A tryptophan, set in a helix between two arginines, is the most distinctive residue of this site on the zinc resistance-associated protein from Hyphomicrobiales. Around it lie hydrophobic helical surfaces and loops rich in basic side chains. The binder is a helical minibinder of 66 residues.

Target sequence: MRKLLLASATIAGLAASTFAGASFAVSAPNAGLPSAAEIQRIQERQSVLLDAHLAGMKAGLKLNDEQAKTWPAFESAIRDAAKSRSDRWTQARERMAQPGERPSPIERMTIMADHIEKSASELRKVIDASKPLYASLDDAQKRDFGPLMREFKPTHRR

Starting binder sequence: MTLEEFVAELIKEIMSNNTVFSPFSGELDEIAERAERRVKEFAEENGIDDDDEIDYAISLVLIFIY

In silico complex, binder last:
Amino acid sequence: MRKLLLASATIAGLAASTFAGASFAVSAPNAGLPSAAEIQRIQERQSVLLDAHLAGMKAGLKLNDEQAKTWPAFESAIRDAAKSRSDRWTQARERMAQPGERPSPIERMTIMADHIEKSASELRKVIDASKPLYASLDDAQKRDFGPLMREFKPTHRR
Amino acid sequence: MTLEEFVAELIKEIMSNNTVFSPFSGELDEIAERAERRVKEFAEENGIDDDDEIDYAISLVLIFIY
Repeated sequence: MRKLLLASATIAGLAASTFAGASFAVSAPNAGLPSAAEIQRIQERQSVLLDAHLAGMKAGLKLNDEQAKTWPAFESAIRDAAKSRSDRWTQARERMAQPGERPSPIERMTIMADHIEKSASELRKVIDASKPLYASLDDAQKRDFGPLMREFKPTHRR
Repeated sequence: MTLEEFVAELIKEIMSNNTVFSPFSGELDEIAERAERRVKEFAEENGIDDDDEIDYAISLVLIFIY
């Protein structure tokens, strides 16, 4: 009760023609991937956790009015990085779920290199936006900056 | 459980535990090493010895780390 009907919806690789070498690309529908709905639910939870983390960090730093002028650029860079990463997950799922031949080892390595490159680029943008904020901080706030960035990791209960 | 089912669950775990802040905490290498180990252990425990399938599974999980 499997392949033939699913293949017709996804162009899957059942050859049904006696006159042409029709090739139906067949792949497992799940292909080792979360569903699109599952990914979306995780993305929504990550957005909620990011909101809480940024609010907690801002509150914990206790910025005065002058320091607070540097916060929007920092927050925007973090949110842009989070959105870019979230979009990569959606695109990765769509790419790897395509019916037909699996991506080759070279194609998978290419996807990995692209993700690493984009992640590094996002990190640099966050670092650049962090510099004015950090430079505005006093010594006590500087000591708190790193820990506050890390503090909201739900899995660190130990 | 099939390898595909295991990998899909592992990807969800990684996405849930890996945040936009994870690169700044230095955890990504540990996450990647653990993920690869878990796929290999699952394959061994379940008699899966197709190296191409195992390599594909590892690649798939790693794509969702960065």

All structures here are models, and every effect on binding is predicted from them rather than measured. Each candidate is made from the baseline, the best design so far, and compared with it.

## Candidate 1: S59Y

The binder's Ser59, in helix 4, lies against the target's Arg108 and hydrogen-bonds to it. Under the S59Y variant, interaction with the target is predicted to be essentially unaffected. The tyrosine touches the target's Leu14, Met96 and Arg108, but the hydrogen bond goes, as does the salt bridge from binder Asp55 to Arg108. Added surface may simply offset lost polar contacts. Ser59 stays.

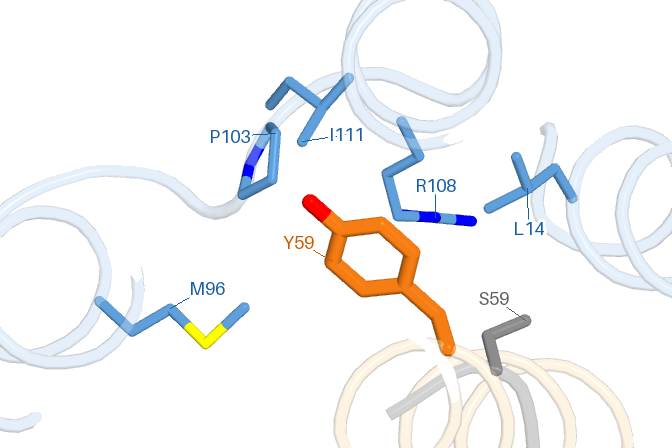
S59Y near target Met96 and Arg108, with the old side chain in gray, the new one in orange and target residues in blue. The close-ups each come from a single predicted structure, whose polar contacts are dashed; the description keeps to bonds found in a majority of the models.

## Candidate 2: E4D

Glu4, near the start of binder helix 1, rests on the target's Ala31. The binder carrying E4D is expected to match the baseline in binding. The shorter aspartate meets both Ala31 and Gly32, and the binder settles somewhat differently. Neither target residue offers a charged partner, which may be why the acid's length matters little. The mutation is dropped.

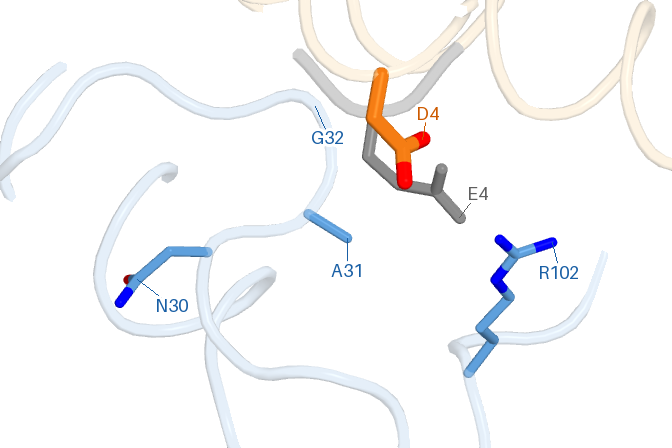
E4D beside target Asn30, Ala31 and Gly32.

## Candidate 3: P23L

Pro23, in binder helix 2, contacts the target's Leu123. Predicted affinity after P23L stands above that of the baseline. Leucine keeps that contact and also reaches the target's Ser119, which now hydrogen-bonds with the backbone of binder Tyr66. The salt bridge from binder Asp55 to target Arg108 is lost. The gain may come from engaging Ser119, or from freeing the helix of proline, which has a rigid ring and no backbone amide hydrogen. P23L enters the baseline.

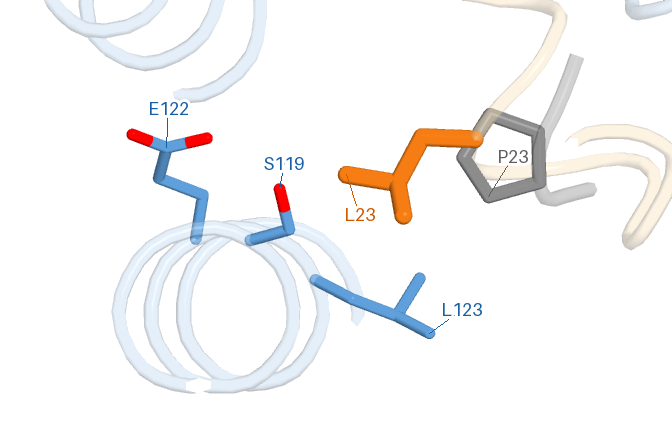
P23L facing target Ser119, Glu122 and Leu123.

## Candidate 4: M15L+F24L

Met15, in binder helix 1, nestles against the target's Ile39, Ile42 and Trp89, and its backbone hydrogen-bonds to Gln46. Binder Phe24, in helix 2, meets the target's Ile78, Leu123, Val126 and Met149. With M15L+F24L, the modelled interaction is favoured.

Leu15 preserves all of the methionine's contacts, while Leu24 gives up only Leu123. Binder Leu23 now also touches target Arg85, although backbone hydrogen bonds to Arg85 and Trp89 disappear. Leucine is less flexible than methionine and smaller than phenylalanine, so it may fit these hydrophobic patches more economically. Neither mutation can be credited alone, and both are carried forward.

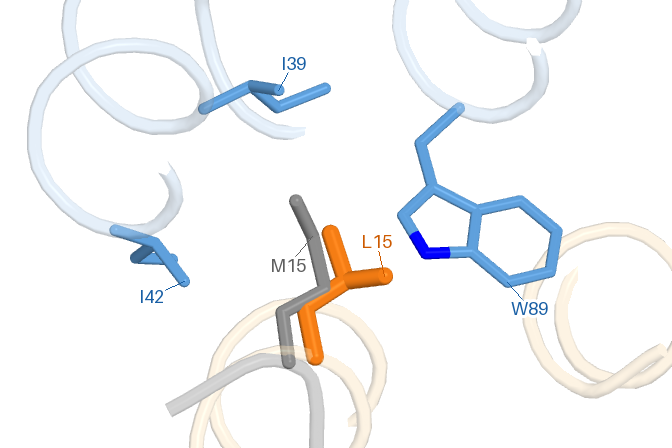
M15L among target Ile39, Ile42 and Trp89.

## Candidate 5: E4D+V20I

Binder Glu4 touches the target's Ala31, and binder Val20, in helix 2, lies over Ala81, Ala82 and Arg85. In the predictions, this pair binds about as well as the baseline. Asp4 stays on Ala31. Ile20 reaches the target's Ile78 but leaves Arg85, and binder Leu23 parts from target Ser119. The extra carbon seems to redistribute contact without improving it, and neither mutation is kept.

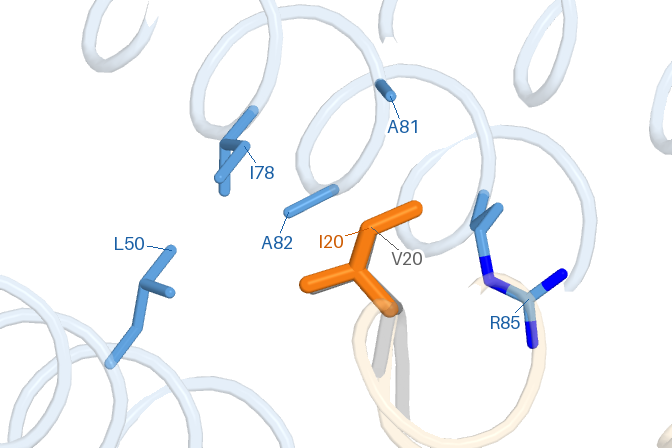
V20I near target Ile78, Ala81, Ala82 and Arg85.

## Candidate 6: S59Y

S59Y is now tried on the updated baseline, where binder Ser59 still hydrogen-bonds to target Arg108. Computed affinity stands level with that of the baseline. This time the ring lies against the target's Pro103, Arg108 and Met112, without the hydrogen bond. Binder Leu60, Ile63 and Phe64 each lose some hydrophobic contact, so the ring's gains may be paid for by its neighbours. Serine remains.

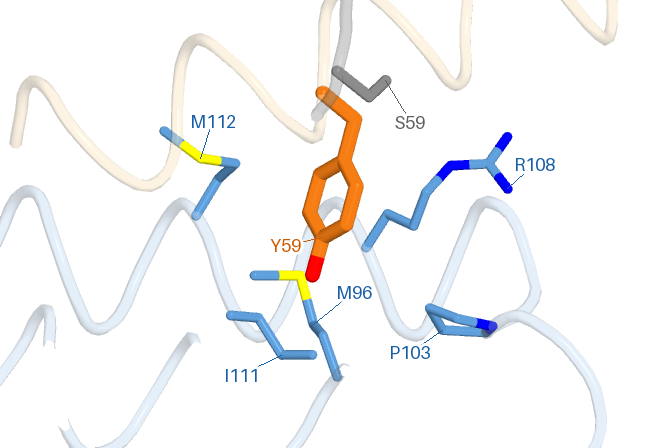
S59Y with target Pro103, Arg108 and Met112.

## Candidate 7: A57G

Ala57, in binder helix 4, has no lasting contact with the target. Under A57G, the predicted interaction is about the same. Glycine makes no contact either; elsewhere, binder Thr19 gains target Pro154 and binder Leu15 loses target Ile39. Glycine generally weakens helices, but no cost in binding is apparent, probably because the position lies off the interface. Alanine is retained.

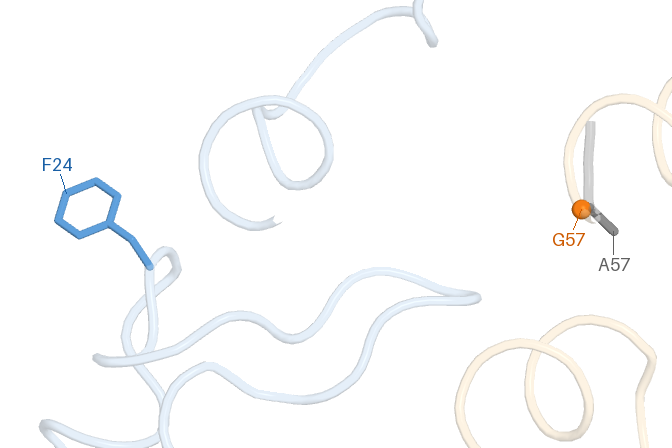
A57G, drawn with the target's Phe24.

## Candidate 8: E4N

This mutation removes the charge of binder Glu4, the residue next to target Ala31. The binder carrying E4N is computed to perform on a par with the baseline. Asparagine touches the target's Asn30, Ala31 and Gly32. Evidently neither the acid nor a wider spread over this loop counts for much, and the baseline is unchanged.

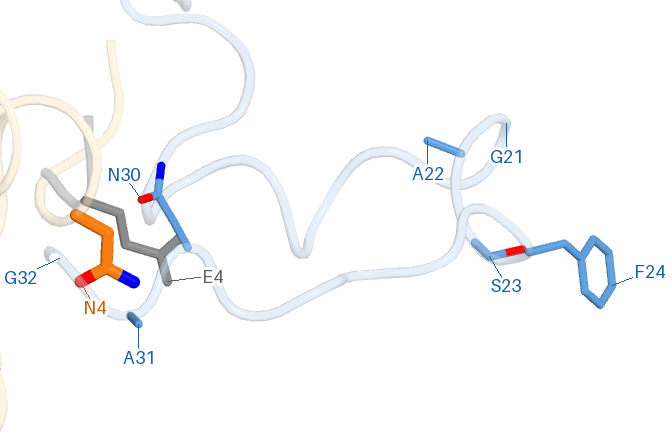
E4N along the target loop containing Asn30, Ala31 and Gly32.

## Candidate 9: E4W+I63V

Binder Glu4 borders target Ala31. Binder Ile63, in helix 4, sits among the target's Met96, Ile111 and Met112, with a backbone hydrogen bond to His115. Expected affinity after E4W+I63V is level with the baseline's.

The binder repositions, and Trp4 lies on the target's Pro29 and Gly32. Val63 keeps Met96 and His115 and adds a backbone bond to Trp89, but loses Ile111 and Met112. Binder Asp52 forms salt bridges with target Arg102 and Arg108, while those of binder Glu27 and Glu53 break. These exchanges may cancel, and the pair is set aside.

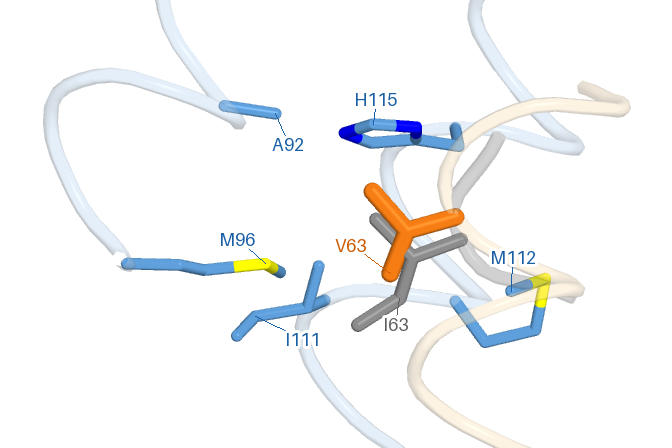
I63V near target Met96, Ile111, Met112 and His115.

## Candidate 10: V7Q+L28Y

Val7, in binder helix 1, rests on the target's Gly32, while Leu28, in binder helix 3, only grazes Arg85 and Ser119. Under V7Q+L28Y, interaction with the target is predicted to be disfavoured.

Gln7 hydrogen-bonds to the backbone of Gly32, and Tyr28 leans on Arg85 and hydrogen-bonds to it. However, the binder moves, its Asn18 and Leu23 lose their hold on Arg85, and its Leu15 leaves target Ile39. The tyrosine may compete for an arginine that is already well engaged, though the glutamine could also be responsible. Both are discarded.

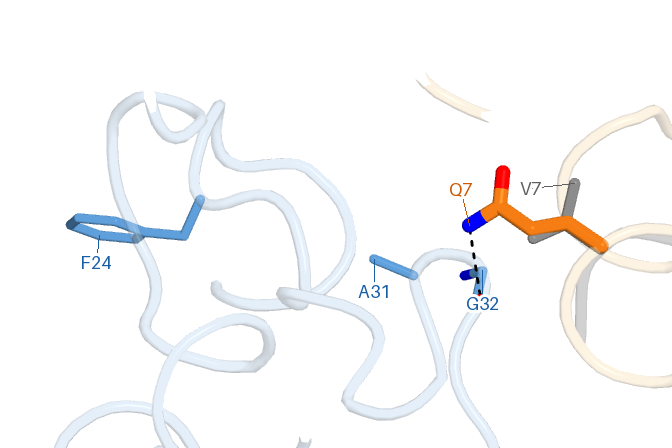
V7Q beside target Phe24, Ala31 and Gly32.

## Candidate 11: F21M

Phe21, in binder helix 2, is surrounded by the target's Leu50, His53, Ile78, Met149 and Lys153. The binder with F21M is modelled as matching the baseline. Methionine holds His53, Ile78 and Met149 but no longer reaches Leu50 or Lys153. A flexible hydrophobic chain apparently fills enough of this pocket to stand in for the ring. With no gain, Phe21 stays.

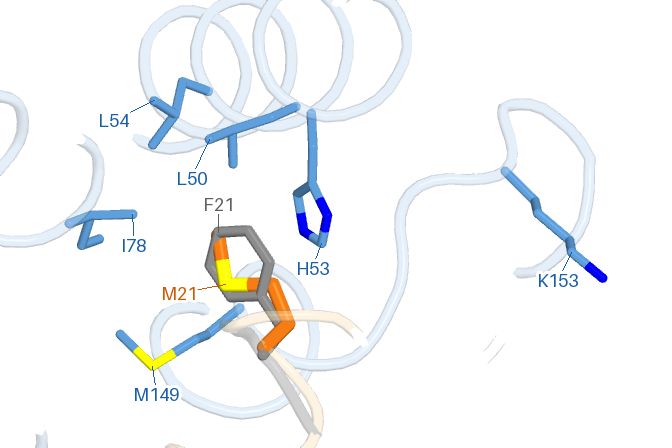
F21M among target Leu50, His53, Ile78, Met149 and Lys153.

## Candidate 12: L3K+D49T

Neither Leu3, in binder helix 1, nor Asp49, in a binder loop, touches the target consistently. Predicted affinity after L3K+D49T stays at the baseline level. Lys3 reaches the target's Phe24, Thr49 makes no steady contact, and binder Ile65 loses its backbone bond to target Arg85. Both positions are probably too peripheral for the altered charges to matter, and neither mutation is adopted.

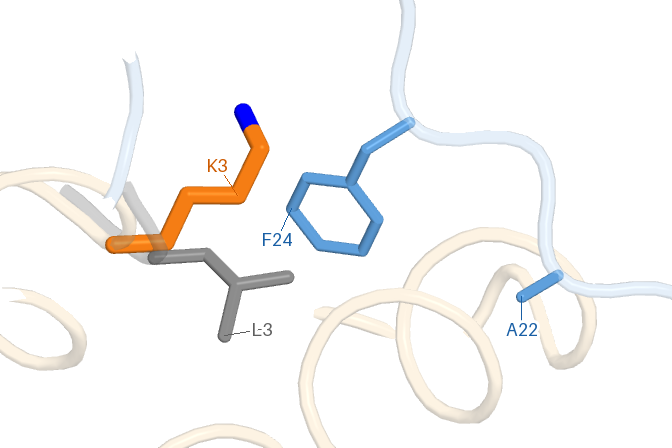
L3K near the target's Ala22 and Phe24.

## Candidate 13: S59Q+L62H

In binder helix 4, Ser59 hydrogen-bonds to target Arg108 and Leu62 lies against target Met112. Under S59Q+L62H, the computed interaction is essentially unaffected. Glutamine keeps the hydrogen bond and histidine still meets Met112, although the backbone bond between binder Ile65 and target Arg85 lapses. Each replacement seems to do much the same job as its predecessor. The baseline stands.

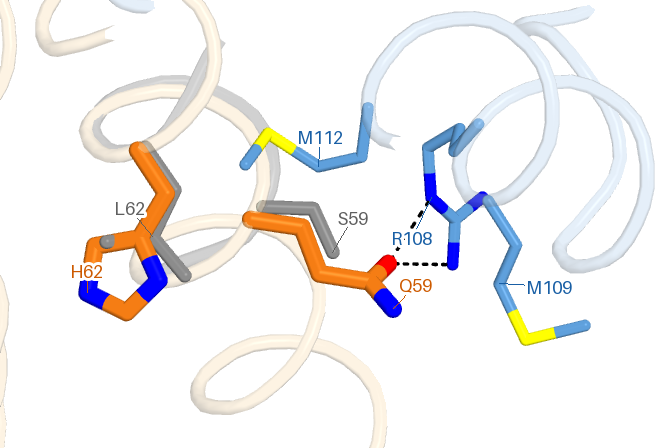
S59Q+L62H opposite target Arg108, Met109 and Met112.

## Candidate 14: L62W

Binder Leu62, whose partner is target Met112, is now changed alone. The binder carrying L62W is expected to bind much as the baseline does. Tryptophan finds no steady partner beyond Met112, and binder Ile65 again loses its bond to target Arg85. The similar results with leucine, histidine and tryptophan suggest an open edge rather than a pocket to be filled. Leucine is kept.

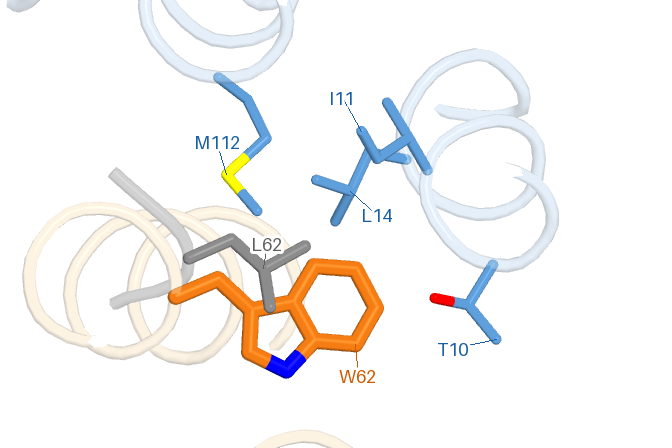
L62W with target Thr10, Ile11, Leu14 and Met112.

## Candidate 15: L28A

Binder Leu28 makes only glancing contact with the target's Arg85 and Ser119. Modelled affinity after L28A is level with that of the baseline. Alanine has no steady contact, binder Asn18 now bonds to Arg85 through its backbone, and other contacts rearrange nearby. The leucine side chain thus appears to contribute little directly, but removing it brings no benefit, so it stays.

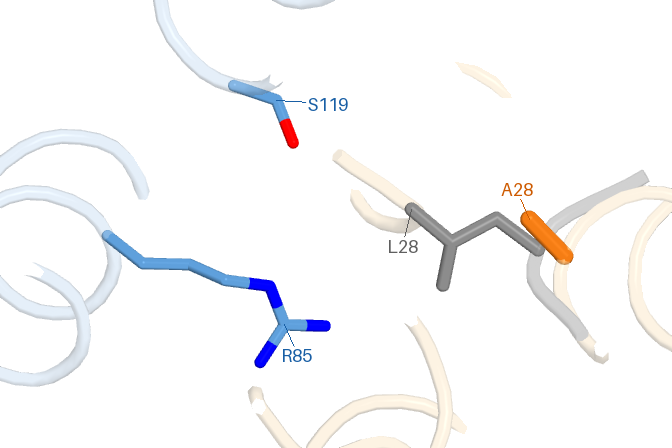
L28A near target Arg85 and Ser119.

## Candidate 16: L23S+D52E

Binder Leu23 touches the target's Arg85, Ser119 and Leu123, whereas Asp52, in binder helix 4, has no regular partner. With L23S+D52E, interaction is predicted to be about unchanged.

Ser23 hydrogen-bonds to Ser119, and Glu52 remains unengaged. The binder's placement alters, bringing its Leu24 onto target Leu123 and breaking the bonds of its Asn18 and Ile65 to Arg85. That serine can serve here, at least alongside D52E, suggests that the earlier gain owes more to removing proline or reaching Ser119 than to leucine's bulk. The pair is not kept.

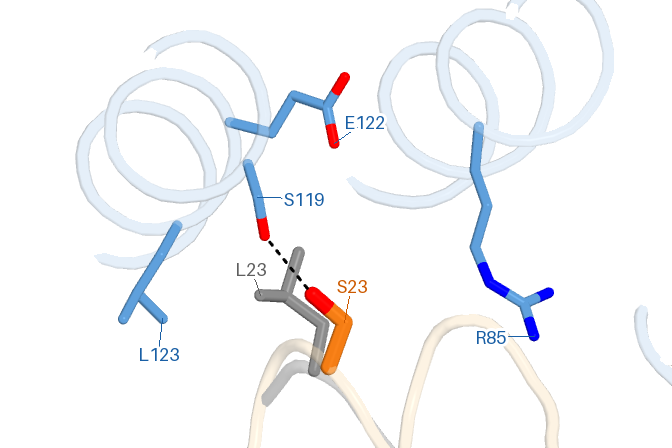
L23S facing target Arg85, Ser119, Glu122 and Leu123.

## Candidate 17: L60M

Leu60, in binder helix 4, contacts the target's Gly32, Leu33 and Met96. The binder carrying L60M is predicted to equal the baseline. Methionine keeps Leu33 and Met96 and lets go of Gly32. A hydrophobic chain of similar size appears sufficient here, and the mutation is not taken up.

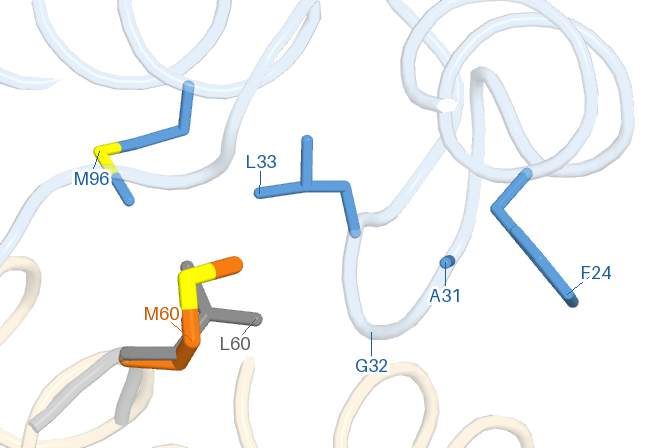
L60M near target Gly32, Leu33 and Met96.

## What the target favours

The best design carries M15L+P23L+F24L and is predicted to bind better than the starting binder, with a confidently modelled interface.

Final binder sequence: MTLEEFVAELIKEILSNNTVFSLLSGELDEIAERAERRVKEFAEENGIDDDDEIDYAISLVLIFIY

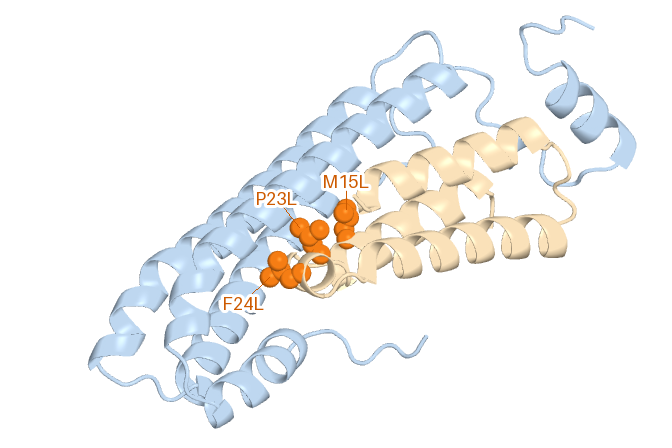
The final complex, with the target in pale blue, the binder in pale orange and the side chains that differ from the start as orange spheres.

The predictions favour hydrophobic side chains at the heart of the interface. Binder Leu15 meets target Ile39, Ile42 and Trp89, while binder Leu24 meets Ile78, Val126 and Met149; these leucines are favoured as a pair. Position 21 fills the pocket by target His53 with phenylalanine or methionine. Position 23 does better with leucine than proline, and serine may also serve. In helix 4, Leu60, Ile63 and Phe64 cover the target surface around Leu33, Trp89 and Met96, with methionine acceptable at 60.

Polar contacts frame this core. Binder Lys12, Glu27 and Glu53 form salt bridges with target Glu38, Lys153 and Arg102 respectively, and binder Asn18 and the Ile65 backbone hydrogen-bond to target Arg85. None of these binder residues is mutated here, so their individual worth is unknown.

Binder positions 4, 59 and 62 accept varied side chains, but extra bulk there earns no predicted gain. The models argue against proline at 23 and against combining glutamine at 7 with tyrosine at 28, whose new hydrogen bonds come with the loss of established contacts around target Arg85.